Designing a nanobody against a fungal HIT domain-containing protein

The target, a HIT domain-containing protein from Agaricomycetes: MATTHDDQCVFCLIIQGTIPSFKLFETEHSLAFLDINPISEGHTQVIPKCKYTHLDSETFRPGLKLISTGLDHAKTLGDLPDEYLRDIGPVLKKVALSTGIEAYNIVQNNGEIAFQHVGHVHFHVLPKPSEEEGLILTIGQNWPQKNVGKEELAATLAKMKERL

The starting nanobody: QVQLVESGGGLVQAGGSLTLSCVASGRTEGIKYMGWFRQAPGKEREFVAAILLNAGLINYADSVKGRFTISRDDAKNTVYLQMNSLKPEETAVYYCAAVDSTYKGGGRAFRLYWGQGTQVTVSS

In silico complex, binder last:
Amino acid sequence: MATTHDDQCVFCLIIQGTIPSFKLFETEHSLAFLDINPISEGHTQVIPKCKYTHLDSETFRPGLKLISTGLDHAKTLGDLPDEYLRDIGPVLKKVALSTGIEAYNIVQNNGEIAFQHVGHVHFHVLPKPSEEEGLILTIGQNWPQKNVGKEELAATLAKMKERL
Amino acid sequence: QVQLVESGGGLVQAGGSLTLSCVASGRTEGIKYMGWFRQAPGKEREFVAAILLNAGLINYADSVKGRFTISRDDAKNTVYLQMNSLKPEETAVYYCAAVDSTYKGGGRAFRLYWGQGTQVTVSS
Repeated sequence: MATTHDDQCVFCLIIQGTIPSFKLFETEHSLAFLDINPISEGHTQVIPKCKYTHLDSETFRPGLKLISTGLDHAKTLGDLPDEYLRDIGPVLKKVALSTGIEAYNIVQNNGEIAFQHVGHVHFHVLPKPSEEEGLILTIGQNWPQKNVGKEELAATLAKMKERL
Repeated sequence: QVQLVESGGGLVQAGGSLTLSCVASGRTEGIKYMGWFRQAPGKEREFVAAILLNAGLINYADSVKGRFTISRDDAKNTVYLQMNSLKPEETAVYYCAAVDSTYKGGGRAFRLYWGQGTQVTVSS
């Protein structure tokens, strides 16, 4: 018998209280807790809660139900019901203000190539107390930019409007 | 990859004590949580205790509070479960678990690892 690993969502385990966390606060739809390997002091995770449907169990039992029932948590922003998303904005504001740091970034990644590595929607609140701490962005200095004209922009706008 | 090796299981009379240990080895730098779960015959695996390694934050199942103590060796990635006043219904396979948090490129990933388990049998 060898050590195995598991596809269970760690954020759901934190929501359940199975895995301890430094919880900042909680709402009906959201949980805010400190990142334990912060990139700056006050780095916080804000996540929408999972729902556990009644699995094949009659009663939700705290402590051992390590099973995601397949799908009461959203993997990307597009999967998140609007009800949960409406709650997130006020929570993010409250968390950001609680750090006492005036400058900060809020980051939510969707998809592996956009640096999402946990399959549960999560927002980072990343205090930026100095140029050397927090999130370091190199925008506008060495990012390729496109030189586009009016016609290309209008076409892009029309395409996006059609999908709204 | 993380390896978890449990030890300390065995047969004990009701009211007795046992200490389980779990050593994490391999790429342990990312391990943030370690803990214990158990699975009795015919039942689902249930949470017993966990510790957040860097801050010592601890959580216990209500059924073991006051009788079980989780602790760690500061110098190693080892956790212990001291089980006192054992009851026959605590007969189970006890599993060590670890939660790993790793950086990969521009993001953080989490993994839950399970040891092989160690049998604890509490006789009446």

The site includes the target's N-terminal residues, a helix bearing Val10 and Ile14, loops around Pro20, Ile36 and His117, and strand residues such as His124. Numbering runs sequentially along each chain, without an antibody scheme, and mutations are always in the binder. Every structure here, and every gain, loss or tie, is a computational estimate rather than a measurement.

Q: The starting design has no reliably modelled pose, so its contacts are unknown. What do Phe110Tyr and Arg111His in CDR3 do?

A: Predicted affinity increases, and this becomes the running best. Tyr110 rests against target Val10, Phe11 and Val118, and His111 against target His5. Ring packing may help settle the pose, though neither mutation is tested alone.

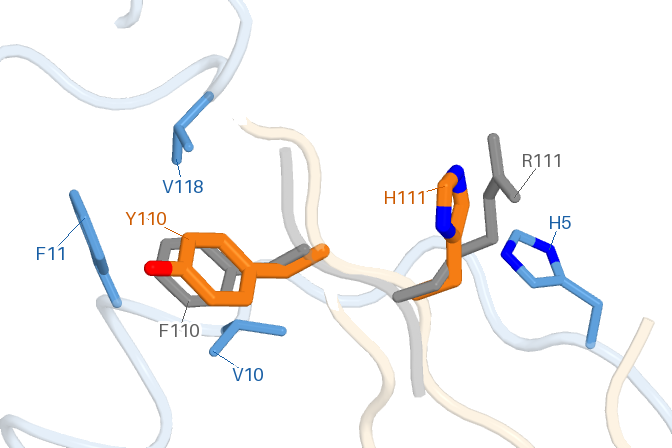
Phe110Tyr and Arg111His near target His5, Val10, Phe11 and Val118, with old side chains gray, new ones orange and target residues blue. Here and below, any dashes link polar atoms that lie close in one sampled model; the discussion ignores those that don't recur across predictions.

Q: Binder Asn54 in CDR2 has no stable contact; in CDR3, Val99 meets target Val10 and Gly106 grazes target Phe115. What about Asn54Ile, Val99Ile and Gly106Ile?

A: Together they are expected to help, and all are kept. Ile54 brushes target Ile36, Ile99 adds target Ile19, and Ile106 makes a backbone hydrogen bond to target His124. Binder Ala50 also reaches Ile19. Fuller hydrophobic packing is a plausible shared reason.

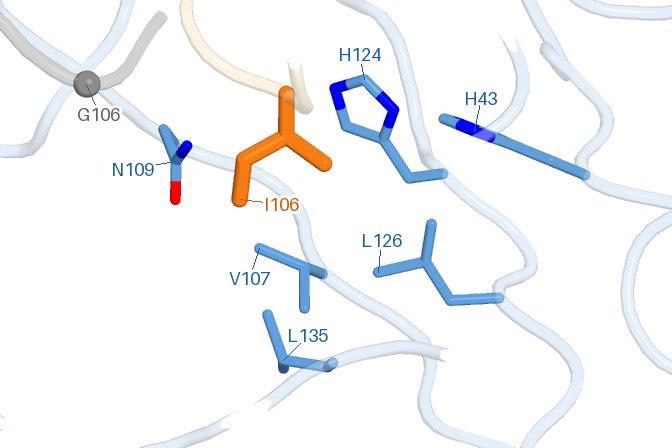
Gly106Ile near target Val107, His124 and Leu126, with the old binder laid onto the new pose.

Q: Binder Leu52 in CDR2 lies against target Phe22 and Ile36. How does Leu52Pro fare?

A: Predicted affinity decreases sharply, and the running best stands. No dependable pose remains. Proline shortens the hydrophobic reach and constrains the backbone, probably distorting the loop.

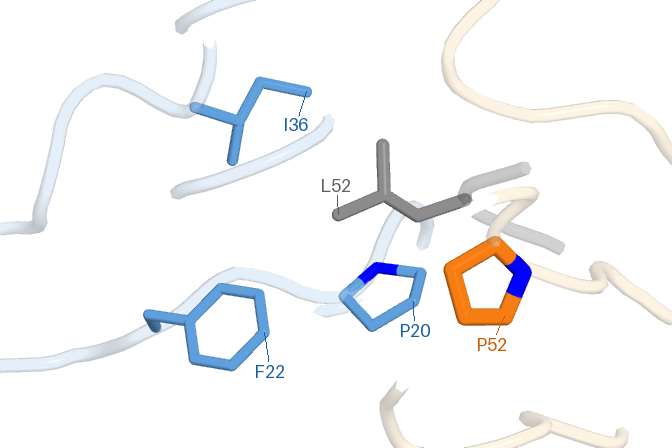
Leu52Pro with target Pro20, Phe22 and Ile36.

Q: Binder Leu112 in CDR3 packs against target Asp6, and their backbones share a hydrogen bond. What follows from Leu112Lys?

A: It is expected to hurt badly and is discarded. The pose becomes uncertain. Despite the nearby aspartate, a charge may be poorly tolerated close to target Val10, Leu13 and Ile67.

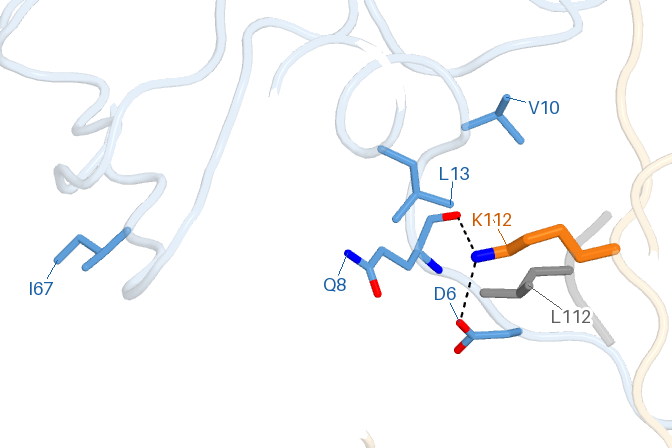
Leu112Lys with target Asp6, Gln8, Val10, Leu13 and Ile67.

Q: Binder Tyr33 in CDR1 contacts target Ile19, Pro20 and Ile36 and hydrogen-bonds to the Pro20 backbone. What does Tyr33Trp do?

A: Predicted affinity increases greatly, giving a new running best. Trp33 keeps those contacts and adds target Ile14. The larger indole apparently covers more hydrophobic surface while still offering a hydrogen-bond donor.

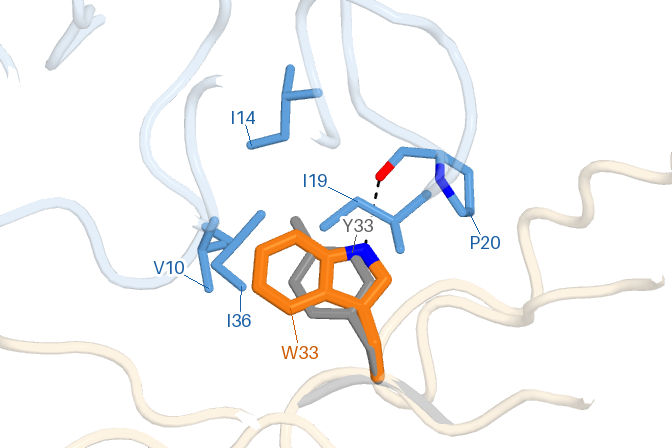
Tyr33Trp with target Ile14, Ile19, Pro20 and Ile36.

Q: Binder Asn59 in CDR2 touches target Pro20 and hydrogen-bonds to the target Gly17 backbone. Binder Ile106 meets target Val107, His124 and Leu126. What about Asn59Trp with Ile106His?

A: The pair is expected to hurt greatly and is dropped. The pose shifts: Trp59 adds target Phe22, and His106 hydrogen-bonds to target Asn109. Bonds to Gly17 and His124 vanish, as do binder Trp33's Pro20 bond and Ile14 contact. These losses probably outweigh the gains.

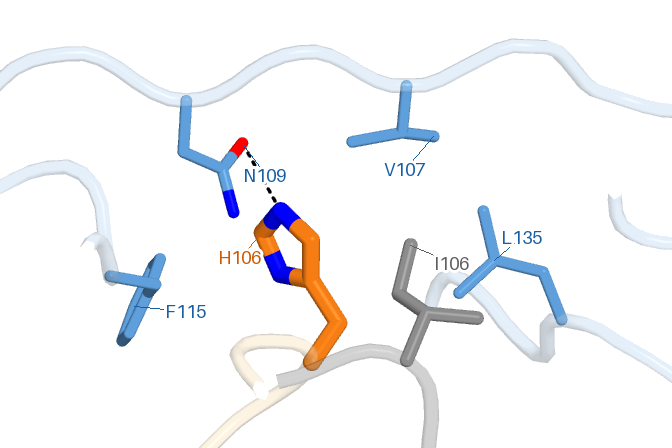
Ile106His near target Val107, Asn109, Phe115 and Leu135, with the old binder laid onto the new pose.

Q: Binder Ile58 in CDR2 skims target Pro20. Arg108 in CDR3 forms a salt bridge with target Asp35 and hydrogen-bonds to the target Asn37 backbone. How do Ile58Thr and Arg108Ser fare?

A: Predicted affinity is about unchanged, so neither is kept. Thr58 still skims Pro20. The salt bridge goes, but binder Ser108 and Ser101 both hydrogen-bond to Asn37, perhaps compensating.

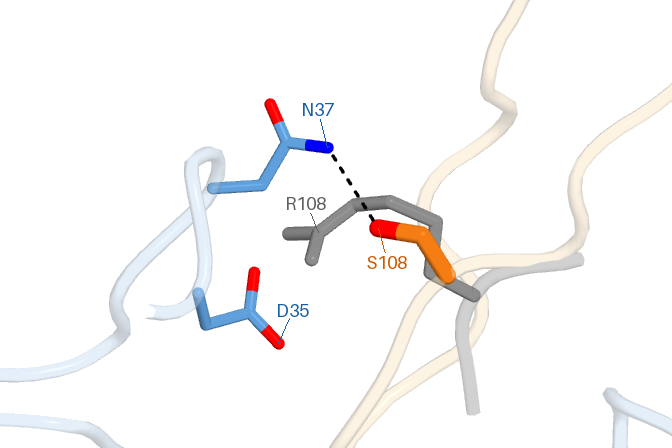
Arg108Ser with target Asp35 and Asn37.

Q: Binder Tyr103 in CDR3 leans on target His117. What happens with Tyr103Arg plus Ile58Thr, again beside target Pro20?

A: The expected effect is neutral, and the running best stays. Thr58 remains marginal and Arg103 finds no lasting partner, while binder Phe37 gains target Leu66 and binder Ile106 gains target Ile39. Both mutated positions seem peripheral.

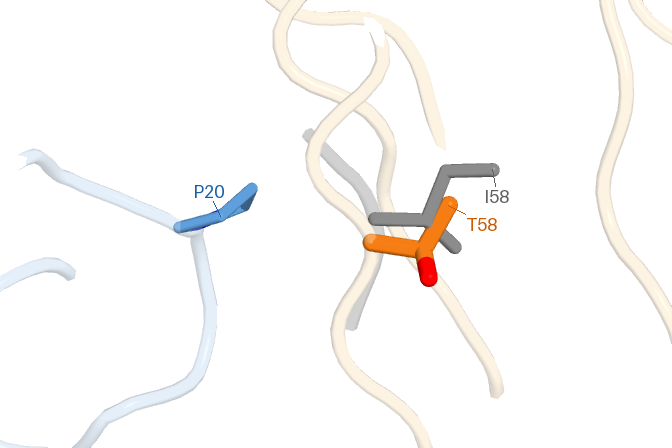
Ile58Thr beside target Pro20.

Q: Binder Trp33 spans target Ile14, Ile19, Pro20 and Ile36, Ala55 in CDR2 touches target Phe22, and Tyr103 touches target His117. What of Trp33Phe, Ala55Leu and Tyr103Thr?

A: Predicted affinity decreases steeply, and the set is rejected. Leu55 keeps Phe22, but Thr103 loses contact. Phe33 misses Ile14 and has no side-chain donor for the Pro20 backbone, making it a likely contributor.

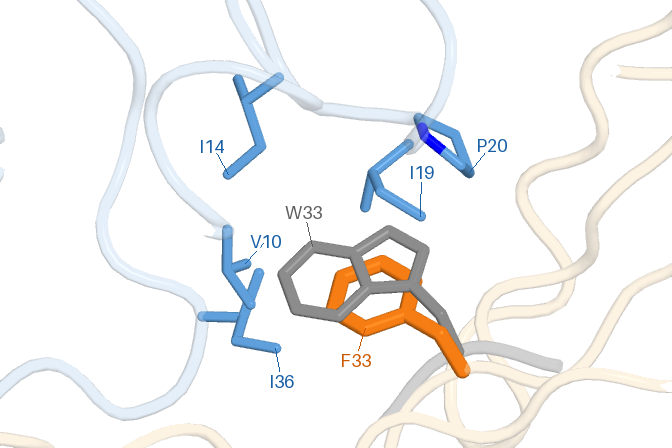
Trp33Phe with target Ile14, Ile19, Pro20 and Ile36.

Q: Binder Ala109 in CDR3 sits against target His117. What does Ala109Val do?

A: It is expected to hurt and is not kept. Val109 still meets His117, and binder Ser101 and Tyr103 gain contacts, but framework residues Phe37 and Trp114 lose target Ile67. The branched side chain may nudge the binder out of place.

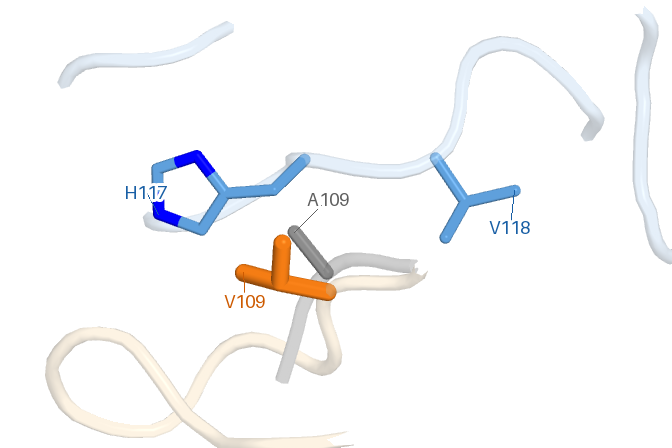
Ala109Val with target His117 and Val118.

Q: Binder Ile31 in CDR1 has no steady partner, Trp33 covers the target's Ile14 and Pro20 patch, and Leu112 meets target Asp6 and Gln8. What about Ile31Val, Trp33Tyr and Leu112Phe?

A: A large decrease in predicted affinity rules them out. Val31 stays unengaged, and Phe112 adds target Leu13 and a backbone bond to target His5. Tyr33 keeps its hydrogen bond but loses Ile14 and Ile36, while the framework loses target Ile67. Undoing the earlier tryptophan gain probably contributes.

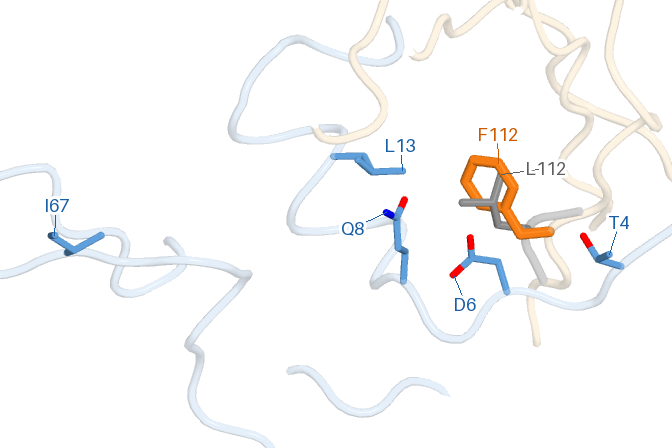
Leu112Phe with target Asp6, Gln8, Leu13 and Ile67.

Q: With binder Trp33 on that same patch, Tyr103 on target His117 and Leu112 on target Asp6 and Gln8, how do Trp33Phe, Tyr103Glu and Leu112Ala fare?

A: They are expected to hurt severely and are set aside. Phe33 holds only target Ile19 and Pro20, Glu103 just grazes target Asn37, and Ala112 retains only its backbone bond. Packing thins at all three positions, so blame cannot be assigned singly.

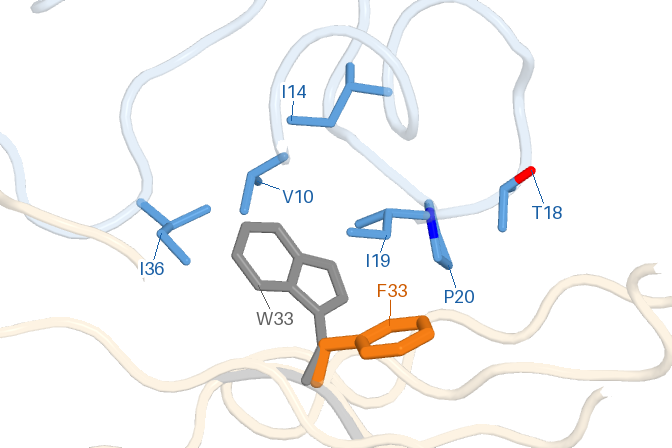
Trp33Phe with target Ile14, Thr18, Ile19, Pro20 and Ile36.

Q: Binder Ile99 contacts target Val10 and Ile19, Gly107 brushes target Phe115 and His117, and Arg108 pairs with target Asp35. What follows from Ile99Arg, Gly107Asp and Arg108Phe?

A: Predicted affinity decreases markedly, and none is retained. No convincing pose emerges. Arginine on a hydrophobic patch is one suspect, and replacing a flexible glycine is another.

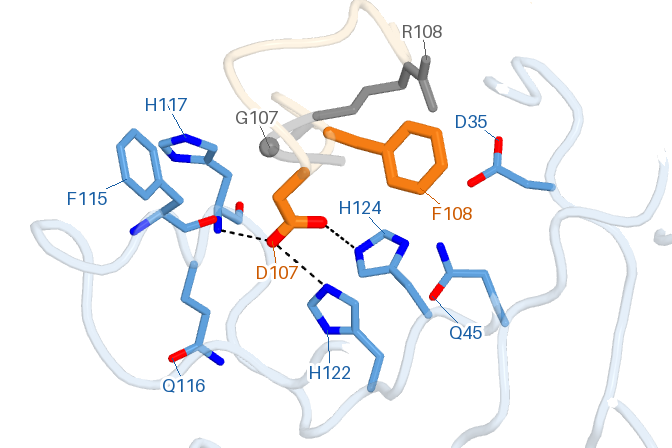
Arg108Phe and Gly107Asp near target Asp35, Phe115, His117 and His124.

Q: Binder Ile51 in CDR2 grazes target Pro20, Ile99 meets target Val10 and Ile19, and Tyr113 in CDR3 meets target Thr3 and His5. What about Ile51Asn, Ile99Val and Tyr113Glu?

A: The combination is expected to hurt greatly and is dropped. The pose moves, Asn51 and Glu113 lack stable contacts, and Val99 loses Ile19. Binder Leu4 also loses its backbone bond to Thr3, suggesting a looser hold on the target's N-terminus.

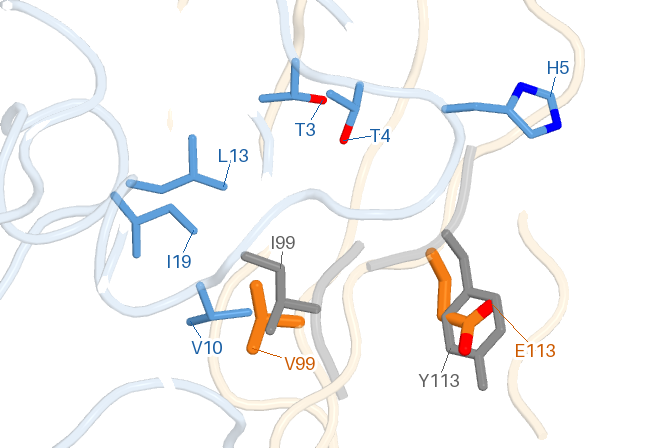
Ile99Val and Tyr113Glu with target Thr3, His5, Val10 and Ile19.

Q: Back at binder Leu52, against target Phe22 and Ile36, what does Leu52Phe do?

A: Predicted affinity decreases sharply, so leucine stays. Phe52 adds target Pro20, but binder Trp33 loses target Ile14, Ile36 and its Pro20 hydrogen bond. The extra ring seems to crowd its neighbour.

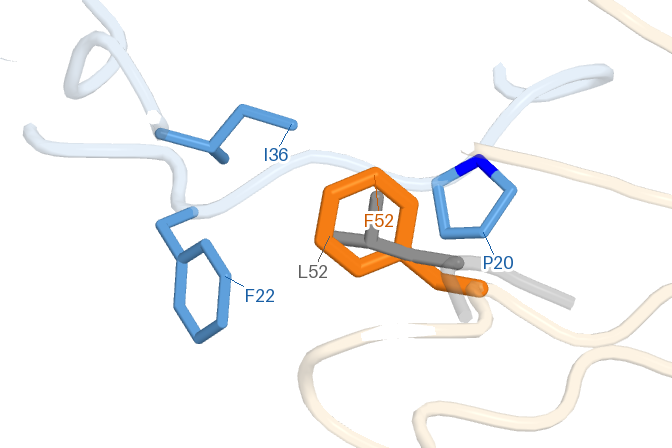
Leu52Phe with target Pro20, Phe22 and Ile36.

Q: Binder Thr102 in CDR3 has no firm contact, and Tyr103 touches target His117. How do Thr102Arg and Tyr103Arg fare?

A: Predicted affinity holds roughly level, and neither is adopted. Arg102 stays free, Arg103 skims target Ile39, and binder Ile106 gains Ile39. Both charges can probably remain in solvent.

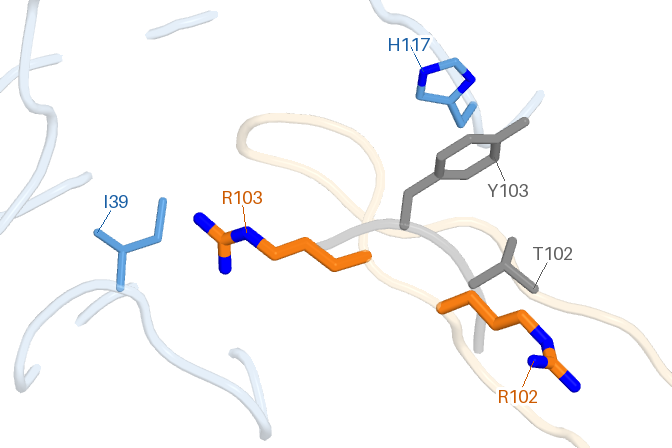
Thr102Arg and Tyr103Arg near target Ile39 and His117.

Q: In CDR2, Ala55 touches target Phe22, and Leu57 lies along target Pro20, Ser21 and Phe22. What of Ala55Gly with Leu57Arg?

A: Little change is expected, and the running best remains. Gly55 only brushes Phe22, while Arg57 keeps Pro20 and Phe22, perhaps through its aliphatic stem. Binder Leu52 and Ile54 gain packing, which may offset the losses.

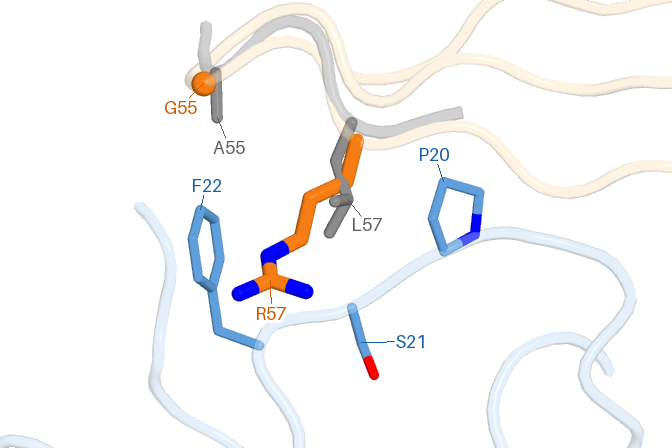
Leu57Arg and Ala55Gly with target Pro20, Ser21 and Phe22.

Q: What does Tyr103Arg do alone, replacing the ring on target His117?

A: Predicted affinity is essentially the same, so it is not carried forward. Arg103 grazes target Ile39, and binder Trp33, Ile54 and Ile106 each add a contact. The tyrosine's contact appears dispensable.

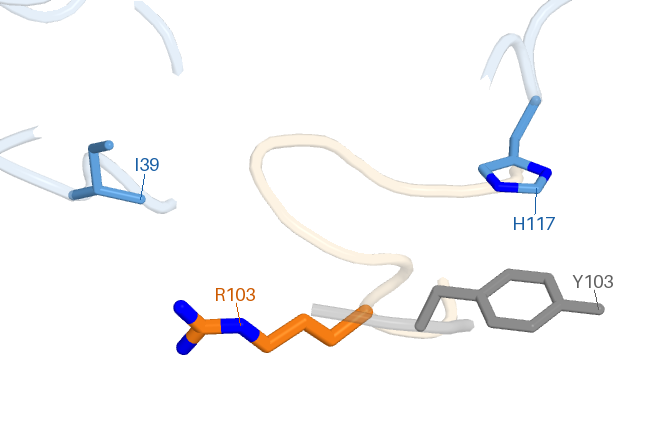
Tyr103Arg with target Ile39 and His117.

The overall best comes from the fifth trial and carries Tyr33Trp, Asn54Ile, Val99Ile, Gly106Ile, Phe110Tyr and Arg111His. Its modelled interface is confident, and its predicted affinity is far above the starting design's.

Its sequence: QVQLVESGGGLVQAGGSLTLSCVASGRTEGIKWMGWFRQAPGKEREFVAAILLIAGLINYADSVKGRFTISRDDAKNTVYLQMNSLKPEETAVYYCAAIDSTYKGIGRAYHLYWGQGTQVTVSS

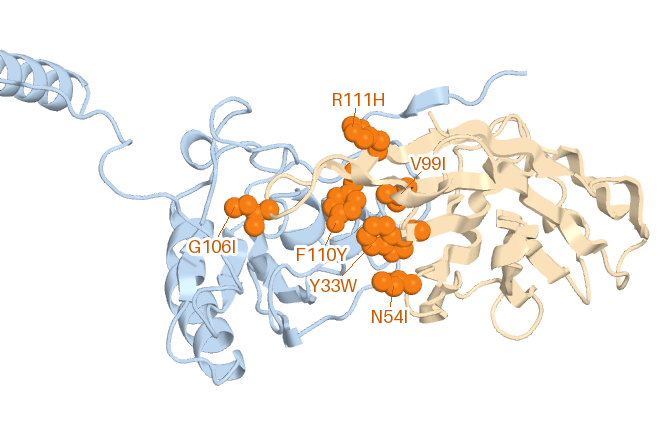
The final complex, with the target pale blue, the binder pale orange and side chains that differ from the start as orange spheres.

Q: What does this target want from a binder?

A: The predictions favor closely fitted hydrophobic packing supported by hydrogen bonds to the target's backbone. The clearest preference is tryptophan at binder position 33, covering target Ile14, Ile19, Pro20 and Ile36, with leucine beside it at 52. They also favor leucine at 112, on target Asp6, and alanine at 109, on target His117.

With support only from combined mutations, they favor binder Ile99 and Tyr110 around target Val10, Ile106 by target His124, His111 and Tyr113 on target His5, and Asn59 at target Gly17. Binder positions 55, 57, 58, 102, 103 and 108 tolerate some substitutions. The changes to avoid are proline or phenylalanine at 52, lysine at 112, valine at 109 and smaller rings at 33.